User: What surface does the binder cover on this target, a FecR domain-containing protein from Pseudomonadaceae?

Target: MACLRDLFRLAVAGLCLWPVALVAQPLPDPAGYISRVSGEALVTSRGITSELLPGQAVIEGMTLHSGPGGGLAVIFEDGTVMSFGPDSELHLERYRFTPAIGAFALEARFERGTLSIESGAITRLDPDAINLRTPDARVRVRAGHALLKVSR

Starting minibinder: MLLLKFEDGGKTAKVYLEKENGRPFKSLILTMGDDVIVIIAPANISVEEIKEDLEEAVDFLSDDVGREFAKKFVKKFIEFLEENKEEFEQ

The two are predicted to dock like this:
Amino acid sequence: MACLRDLFRLAVAGLCLWPVALVAQPLPDPAGYISRVSGEALVTSRGITSELLPGQAVIEGMTLHSGPGGGLAVIFEDGTVMSFGPDSELHLERYRFTPAIGAFALEARFERGTLSIESGAITRLDPDAINLRTPDARVRVRAGHALLKVSR
Amino acid sequence: MLLLKFEDGGKTAKVYLEKENGRPFKSLILTMGDDVIVIIAPANISVEEIKEDLEEAVDFLSDDVGREFAKKFVKKFIEFLEENKEEFEQ
């Protein structure tokens, strides 16, 4: 347990950094970036839906959406690539890639469509890190390419 | 349950069927070295519908060499399903 003096030092440092961060607010650390968009692709974040663009940052809590005849791809920080076919919907629940402290996770809910995953460094460092939920099943991606089709 | 094992050019591929009592879905798991295709489908899915899903899934593979092996394997598996259609759709 840290002593009370250490907690006070952390609080003071946080207060000093907090006002500076508010004035020059840094962007959230992205999990990855959109590398390809074809046809209609949308992102929903905090209840707001907008057009998804190549180069756009992907963060936790976003829902990615491809329309009929559409598609998109995401490249994550660890080199994992997700590619979506038409009529696909994925909600990114959690992404952690912090080798220094051994924190690894890619957790997502895949509601429908076609999803290709080419796993990157995250599964080499933690083979259990990539976990997908579908309406009726859970899928763990251990290594290599995984293609998932939810046929509804 | 292992449905099919396919070997070509030193590469091995396998198909597993997973279905559970009381679930409205079945899962086909195709392994090809480090590559995996998972199809989660309604329990009443037809062989024709699975064929379409498999052909679409193979088109998403990024590796041209691995894609050619996957095409041969999927073609063989579709032939197996057509020959065993009644058992699969049961």

Advisor: The site is a patch of beta strands and adjoining loops in the target's C-terminal half. All structures and binding outcomes here come from computation, not measurement. The 90-residue starting binder has no reliable placement on the target and serves as the first reference, the best design so far against which a mutant is compared.

User: What does F60T+S62T do, in the binder's first helix and the following loop?

Advisor: It ranks worse. An aromatic ring goes and a loop residue gains a methyl group, but neither design docks convincingly, so contacts offer no explanation.

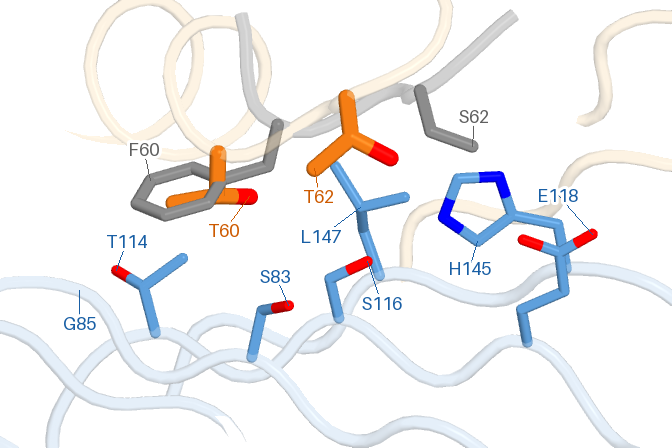
F60T+S62T near target Thr114, Ser116 and Leu147, with old side chains gray, new ones orange and target residues blue. Only one of the repeated predictions is pictured each time, with dashes for its possible hydrogen bonds; the text goes by what most predictions agree on, which may be fewer bonds.

User: And D34E+V38I, in a loop and the binder's fourth strand?

Advisor: The predicted effect is negative. Both side chains grow while keeping their character, and the binder's position remains uncertain.

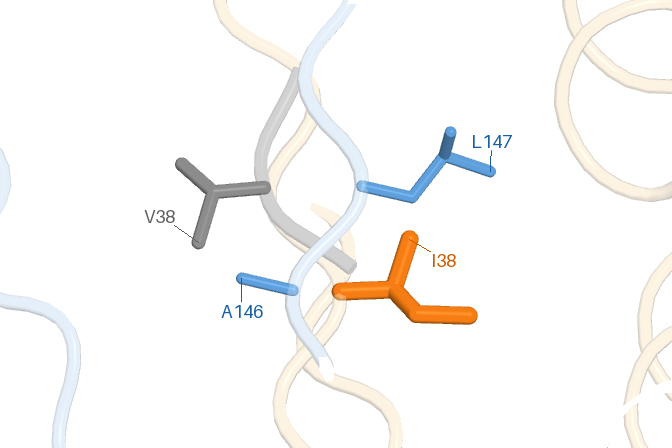
V38I near target Ala146 and Leu147, with the old binder overlaid on the new pose.

User: What about V38I alone?

Advisor: This is expected to hurt. Isoleucine suits strands, but its extra carbon does not settle the binder onto the target here.

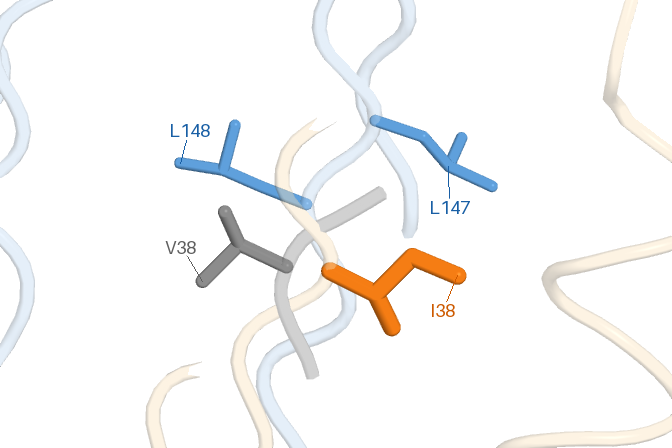
V38I beside target Leu147 and Leu148.

User: How does P42K+S62D fare?

Advisor: It is computed to be unfavorable. It adds charges at the fourth strand's end and in a loop, again without a trustworthy pose to interpret.

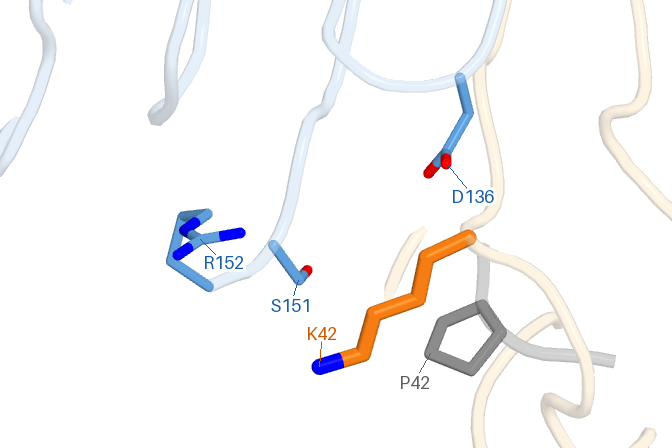
P42K near target Asp136, Ser151 and Arg152.

User: And V36I+I37D, both in the fourth strand?

Advisor: The mutant ranks worse. Aspartate is a poor strand former, which might matter, but the docking is too uncertain to tell.

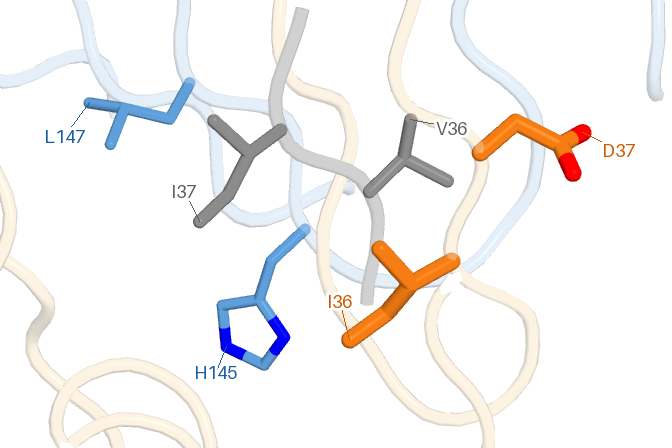
V36I+I37D beside target His145 and Leu147.

User: What happens with D35V+V38I, in that same strand?

Advisor: The predicted effect is positive, and a defined pose appears. The binder's Ile38 forms backbone hydrogen bonds with target Leu147 and Lys149 and rests against Leu148, pairing strand with strand. Binder Val35 only grazes the target's His145. Since V38I alone ranks worse, D35V seems to make the difference, perhaps because valine favors a strand, though it is never tried alone. This becomes the reference.

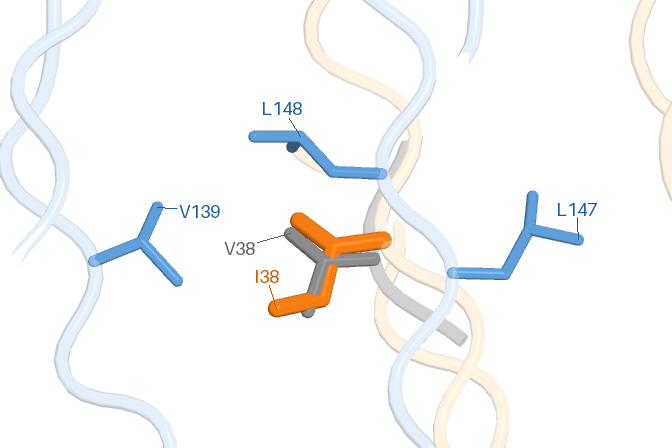
V38I among target Val139, Leu147 and Leu148.

User: What about reversing a charge in the first helix with E49K?

Advisor: It is predicted to bind much more tightly and is carried forward. The contacts do not explain why: the binder's Glu49 has no consistent partner on the target, while Lys49 lies near the target's Lys149, a pairing that should repel.

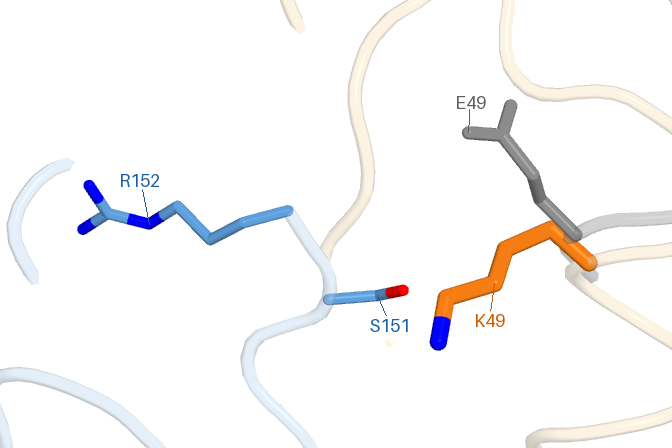
E49K near target Ser151 and Arg152.

User: And F25K+I38L, in the third and fourth strands?

Advisor: That ranks far worse, despite added contacts. The binder's Lys25 lies against target Asp136, as the phenylalanine does, and adds a salt bridge. Binder Leu38 keeps the strand pairing and also reaches target Val139. Losing the ring or the strand-friendly beta branch could be responsible, but the substitutions cannot be separated.

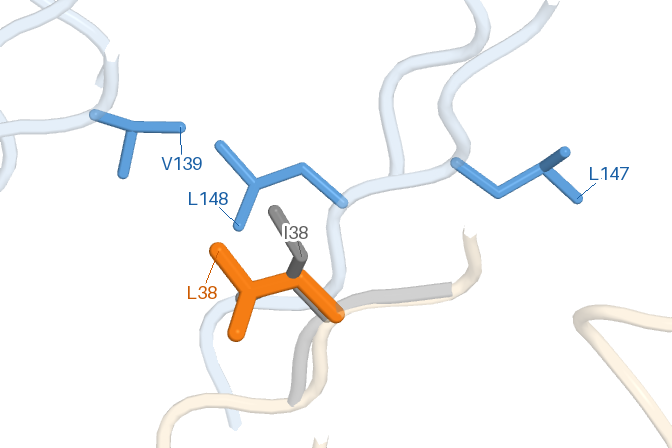
I38L among target Val139, Leu147 and Leu148.

User: What does V65A+G66Q do in the second helix?

Advisor: It is expected to help, and becomes the reference. Neither position holds a steady target contact before or after, but the binder's Leu61 now meets target Leu147. Alanine and glutamine both favor helices, so the gain may come through the binder's fold.

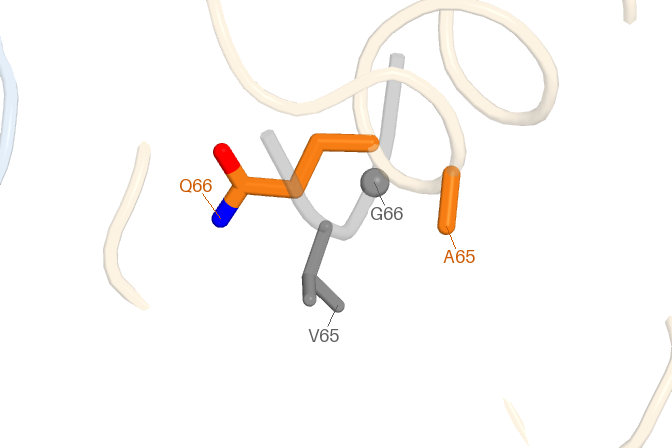
V65A+G66Q, with no target residue close enough to draw.

User: How about I37L+F60Y?

Advisor: The predicted effect is strongly negative. Binder position 37 touches target Leu147 either way. The binder's Phe60 spreads across target Ser83, Phe84, Gly85, Thr114, Ser116 and Leu147, whereas tyrosine keeps only Gly85 and Thr114. Its hydroxyl may fit poorly, although I37L could also contribute.

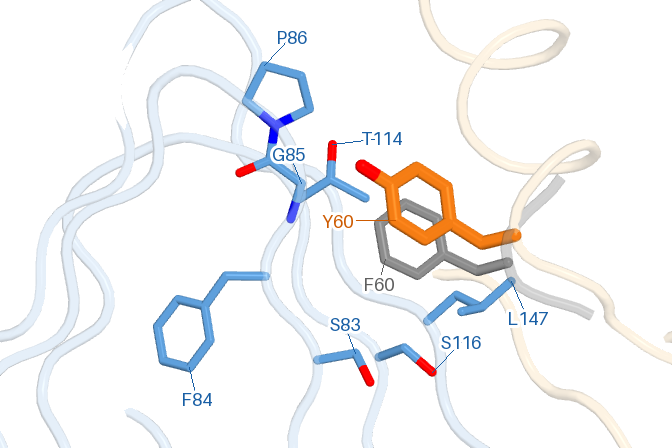
F60Y near target Ser83, Phe84, Gly85, Thr114, Ser116 and Leu147.

User: And V35S+V36L, where the fourth strand begins?

Advisor: This is computed to be highly unfavorable, though contacts change little. Binder Leu36 retains the backbone bonds to target His145 and Leu147 and adds contact with Ala146, while binder Ser35 loses a faint touch on Leu147. Removing two beta-branched valines plausibly weakens the strand.

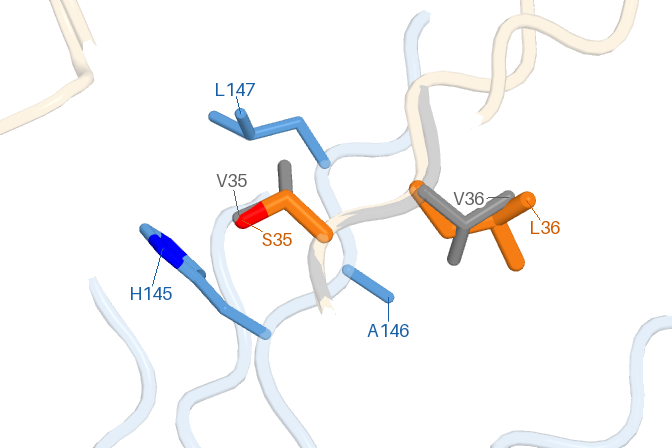
V35S+V36L beside target His145, Ala146 and Leu147.

User: What comes of I38D+F60Y?

Advisor: Binding is predicted to be much weaker. The binder's Asp38 preserves the backbone pairing but sets a charge against the target's hydrophobic Leu148. Binder Tyr60 loses target Ser83, Phe84 and Gly85. Both tyrosine mutants cover less of this patch, but each has another substitution that could share the blame.

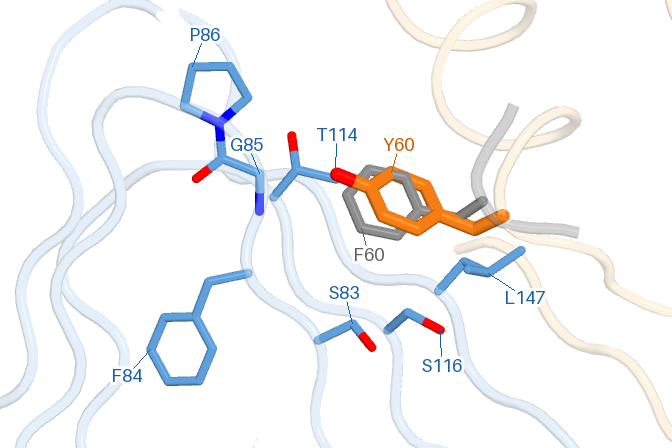
F60Y with target Ser83, Phe84, Gly85, Thr114, Ser116 and Leu147.

User: What about D34E+I39Y, in the loop and fourth strand?

Advisor: It ranks far worse. Binder position 34 keeps its backbone bond to target His145, and binder Tyr39 extends from the target's Lys149 to Ser151. However, the binder's Asp53 loses its salt bridge to Lys149, and its Lys49 is no longer near that residue. The bulky ring may crowd the spot.

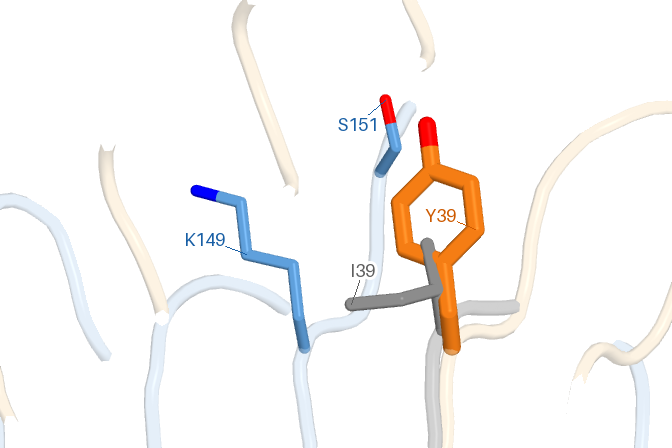
I39Y beside target Lys149 and Ser151.

User: And I39W+P42W?

Advisor: This is expected to hurt badly. In the reference, binder Ile39 leans on target Lys149 and binder Pro42 on Arg152. With the tryptophans, no dependable pose remains, possibly because the paired strand lacks room for them.

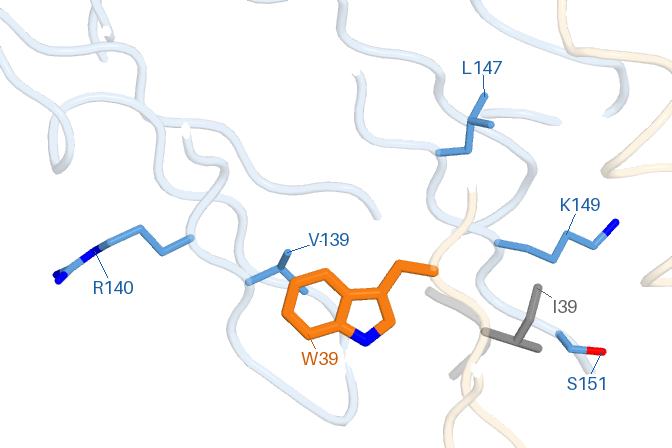
I39W overlaid on the earlier design's pose, near target Leu147, Lys149 and Ser151.

User: How does V15A+V74I fare, in the second strand and second helix?

Advisor: It ranks better and takes over as the reference. Neither position engages the target before or after, yet the binder's Ala57 now sits against target Leu147. Shrinking one side chain and enlarging another may adjust the binder's internal packing.

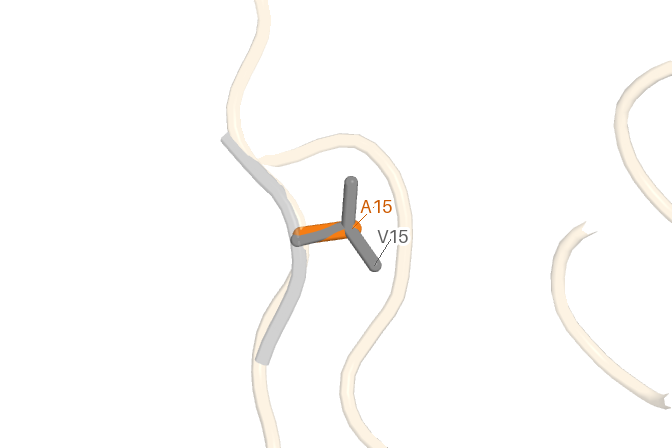
V15A, with no target residue within drawing range.

User: What does L61I do, just after the first helix?

Advisor: The predicted effect is neutral, so the reference stands. Either isomer supplies a hydrophobic contact with the target's Leu147.

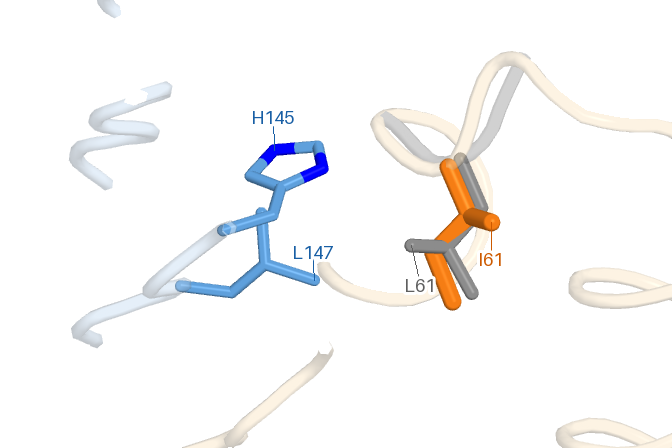
L61I near target His145 and Leu147.

User: And K49S+E56Q, both in the first helix?

Advisor: The mutant is predicted to bind far more weakly. Binder Ser49 has no stable target contact. Binder Gln56 hydrogen-bonds to target Thr114 and Lys149, but lacks the glutamate's salt bridge to Lys149 and its packing on Thr114. The binder's Ile39 also loses Lys149. The missing salt bridge is a plausible cause, but so is giving up the lysine that helps earlier.

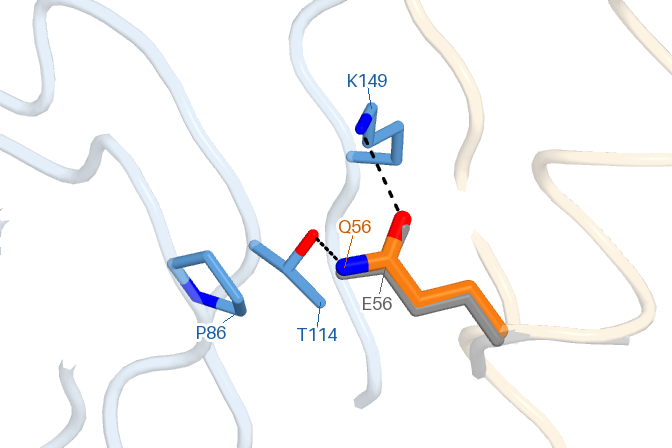
E56Q near target Pro86, Thr114 and Lys149.

User: What about A57G+F60M, in the same helix?

Advisor: The computed effect is very unfavorable. Binder Gly57 scarcely reaches target Leu147, which alanine packs against, and binder Met60 keeps only Thr114 from the phenylalanine's broad footprint. The binder's Ile39 again loses target Lys149. A flexible chain probably replaces the flat ring poorly, and glycine may loosen the helix.

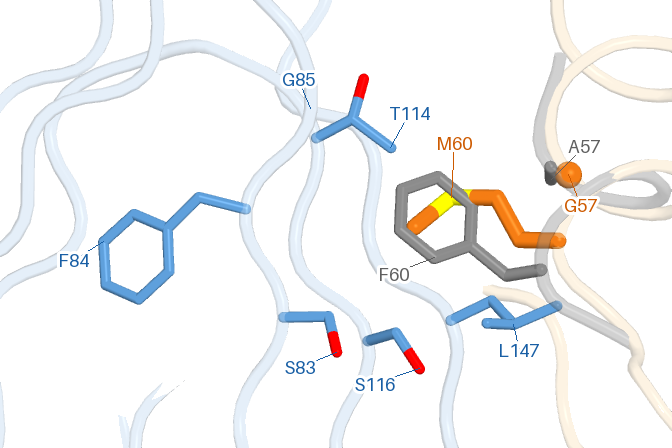
A57G+F60M near target Ser83, Phe84, Thr114, Ser116 and Leu147.

User: Which design is best overall?

Advisor: The one carrying V15A+D35V+V38I+E49K+V65A+G66Q+V74I. It ranks far better than the start and has a confidently predicted interface.

Final sequence: MLLLKFEDGGKTAKAYLEKENGRPFKSLILTMGDVVIIIIAPANISVEKIKEDLEEAVDFLSDDAQREFAKKFIKKFIEFLEENKEEFEQ

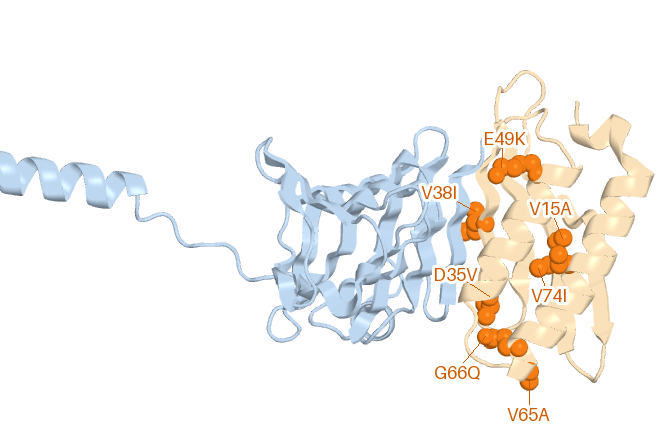
The final complex, with the target pale blue, the binder pale orange and side chains that differ from the start as orange spheres.

User: So what does this target want from a binder?

Advisor: The predictions favor a strand that pairs with the target's backbone at His145, Leu147, Lys149 and Ser151, through binder Asp34, Val36, Ile38 and Ile40. They prefer beta-branched hydrophobic residues along binder positions 35 to 40, with Ile38 and Ile40 covering target Leu148. Binder Phe25 and Pro42 flank this stretch, against target Asp136 and Arg152.

Alongside, they favor a helix that places phenylalanine at binder position 60, over the patch around target Phe84, Thr114 and Ser116. Binder Ala57 and either leucine or isoleucine at 61 cover target Leu147, while the binder's acidic Asp53 and Glu56 pair with target Lys149. Lysine at binder position 49 is strongly preferred to glutamate, for unclear reasons.

The changes to avoid, judging from paired substitutions, are aspartate or serine in the strand's hydrophobic stretch, leucine in place of its beta-branched residues, large aromatics at binder position 39, replacing Phe25 or Phe60, and removing the helix's charges at 49 and 56.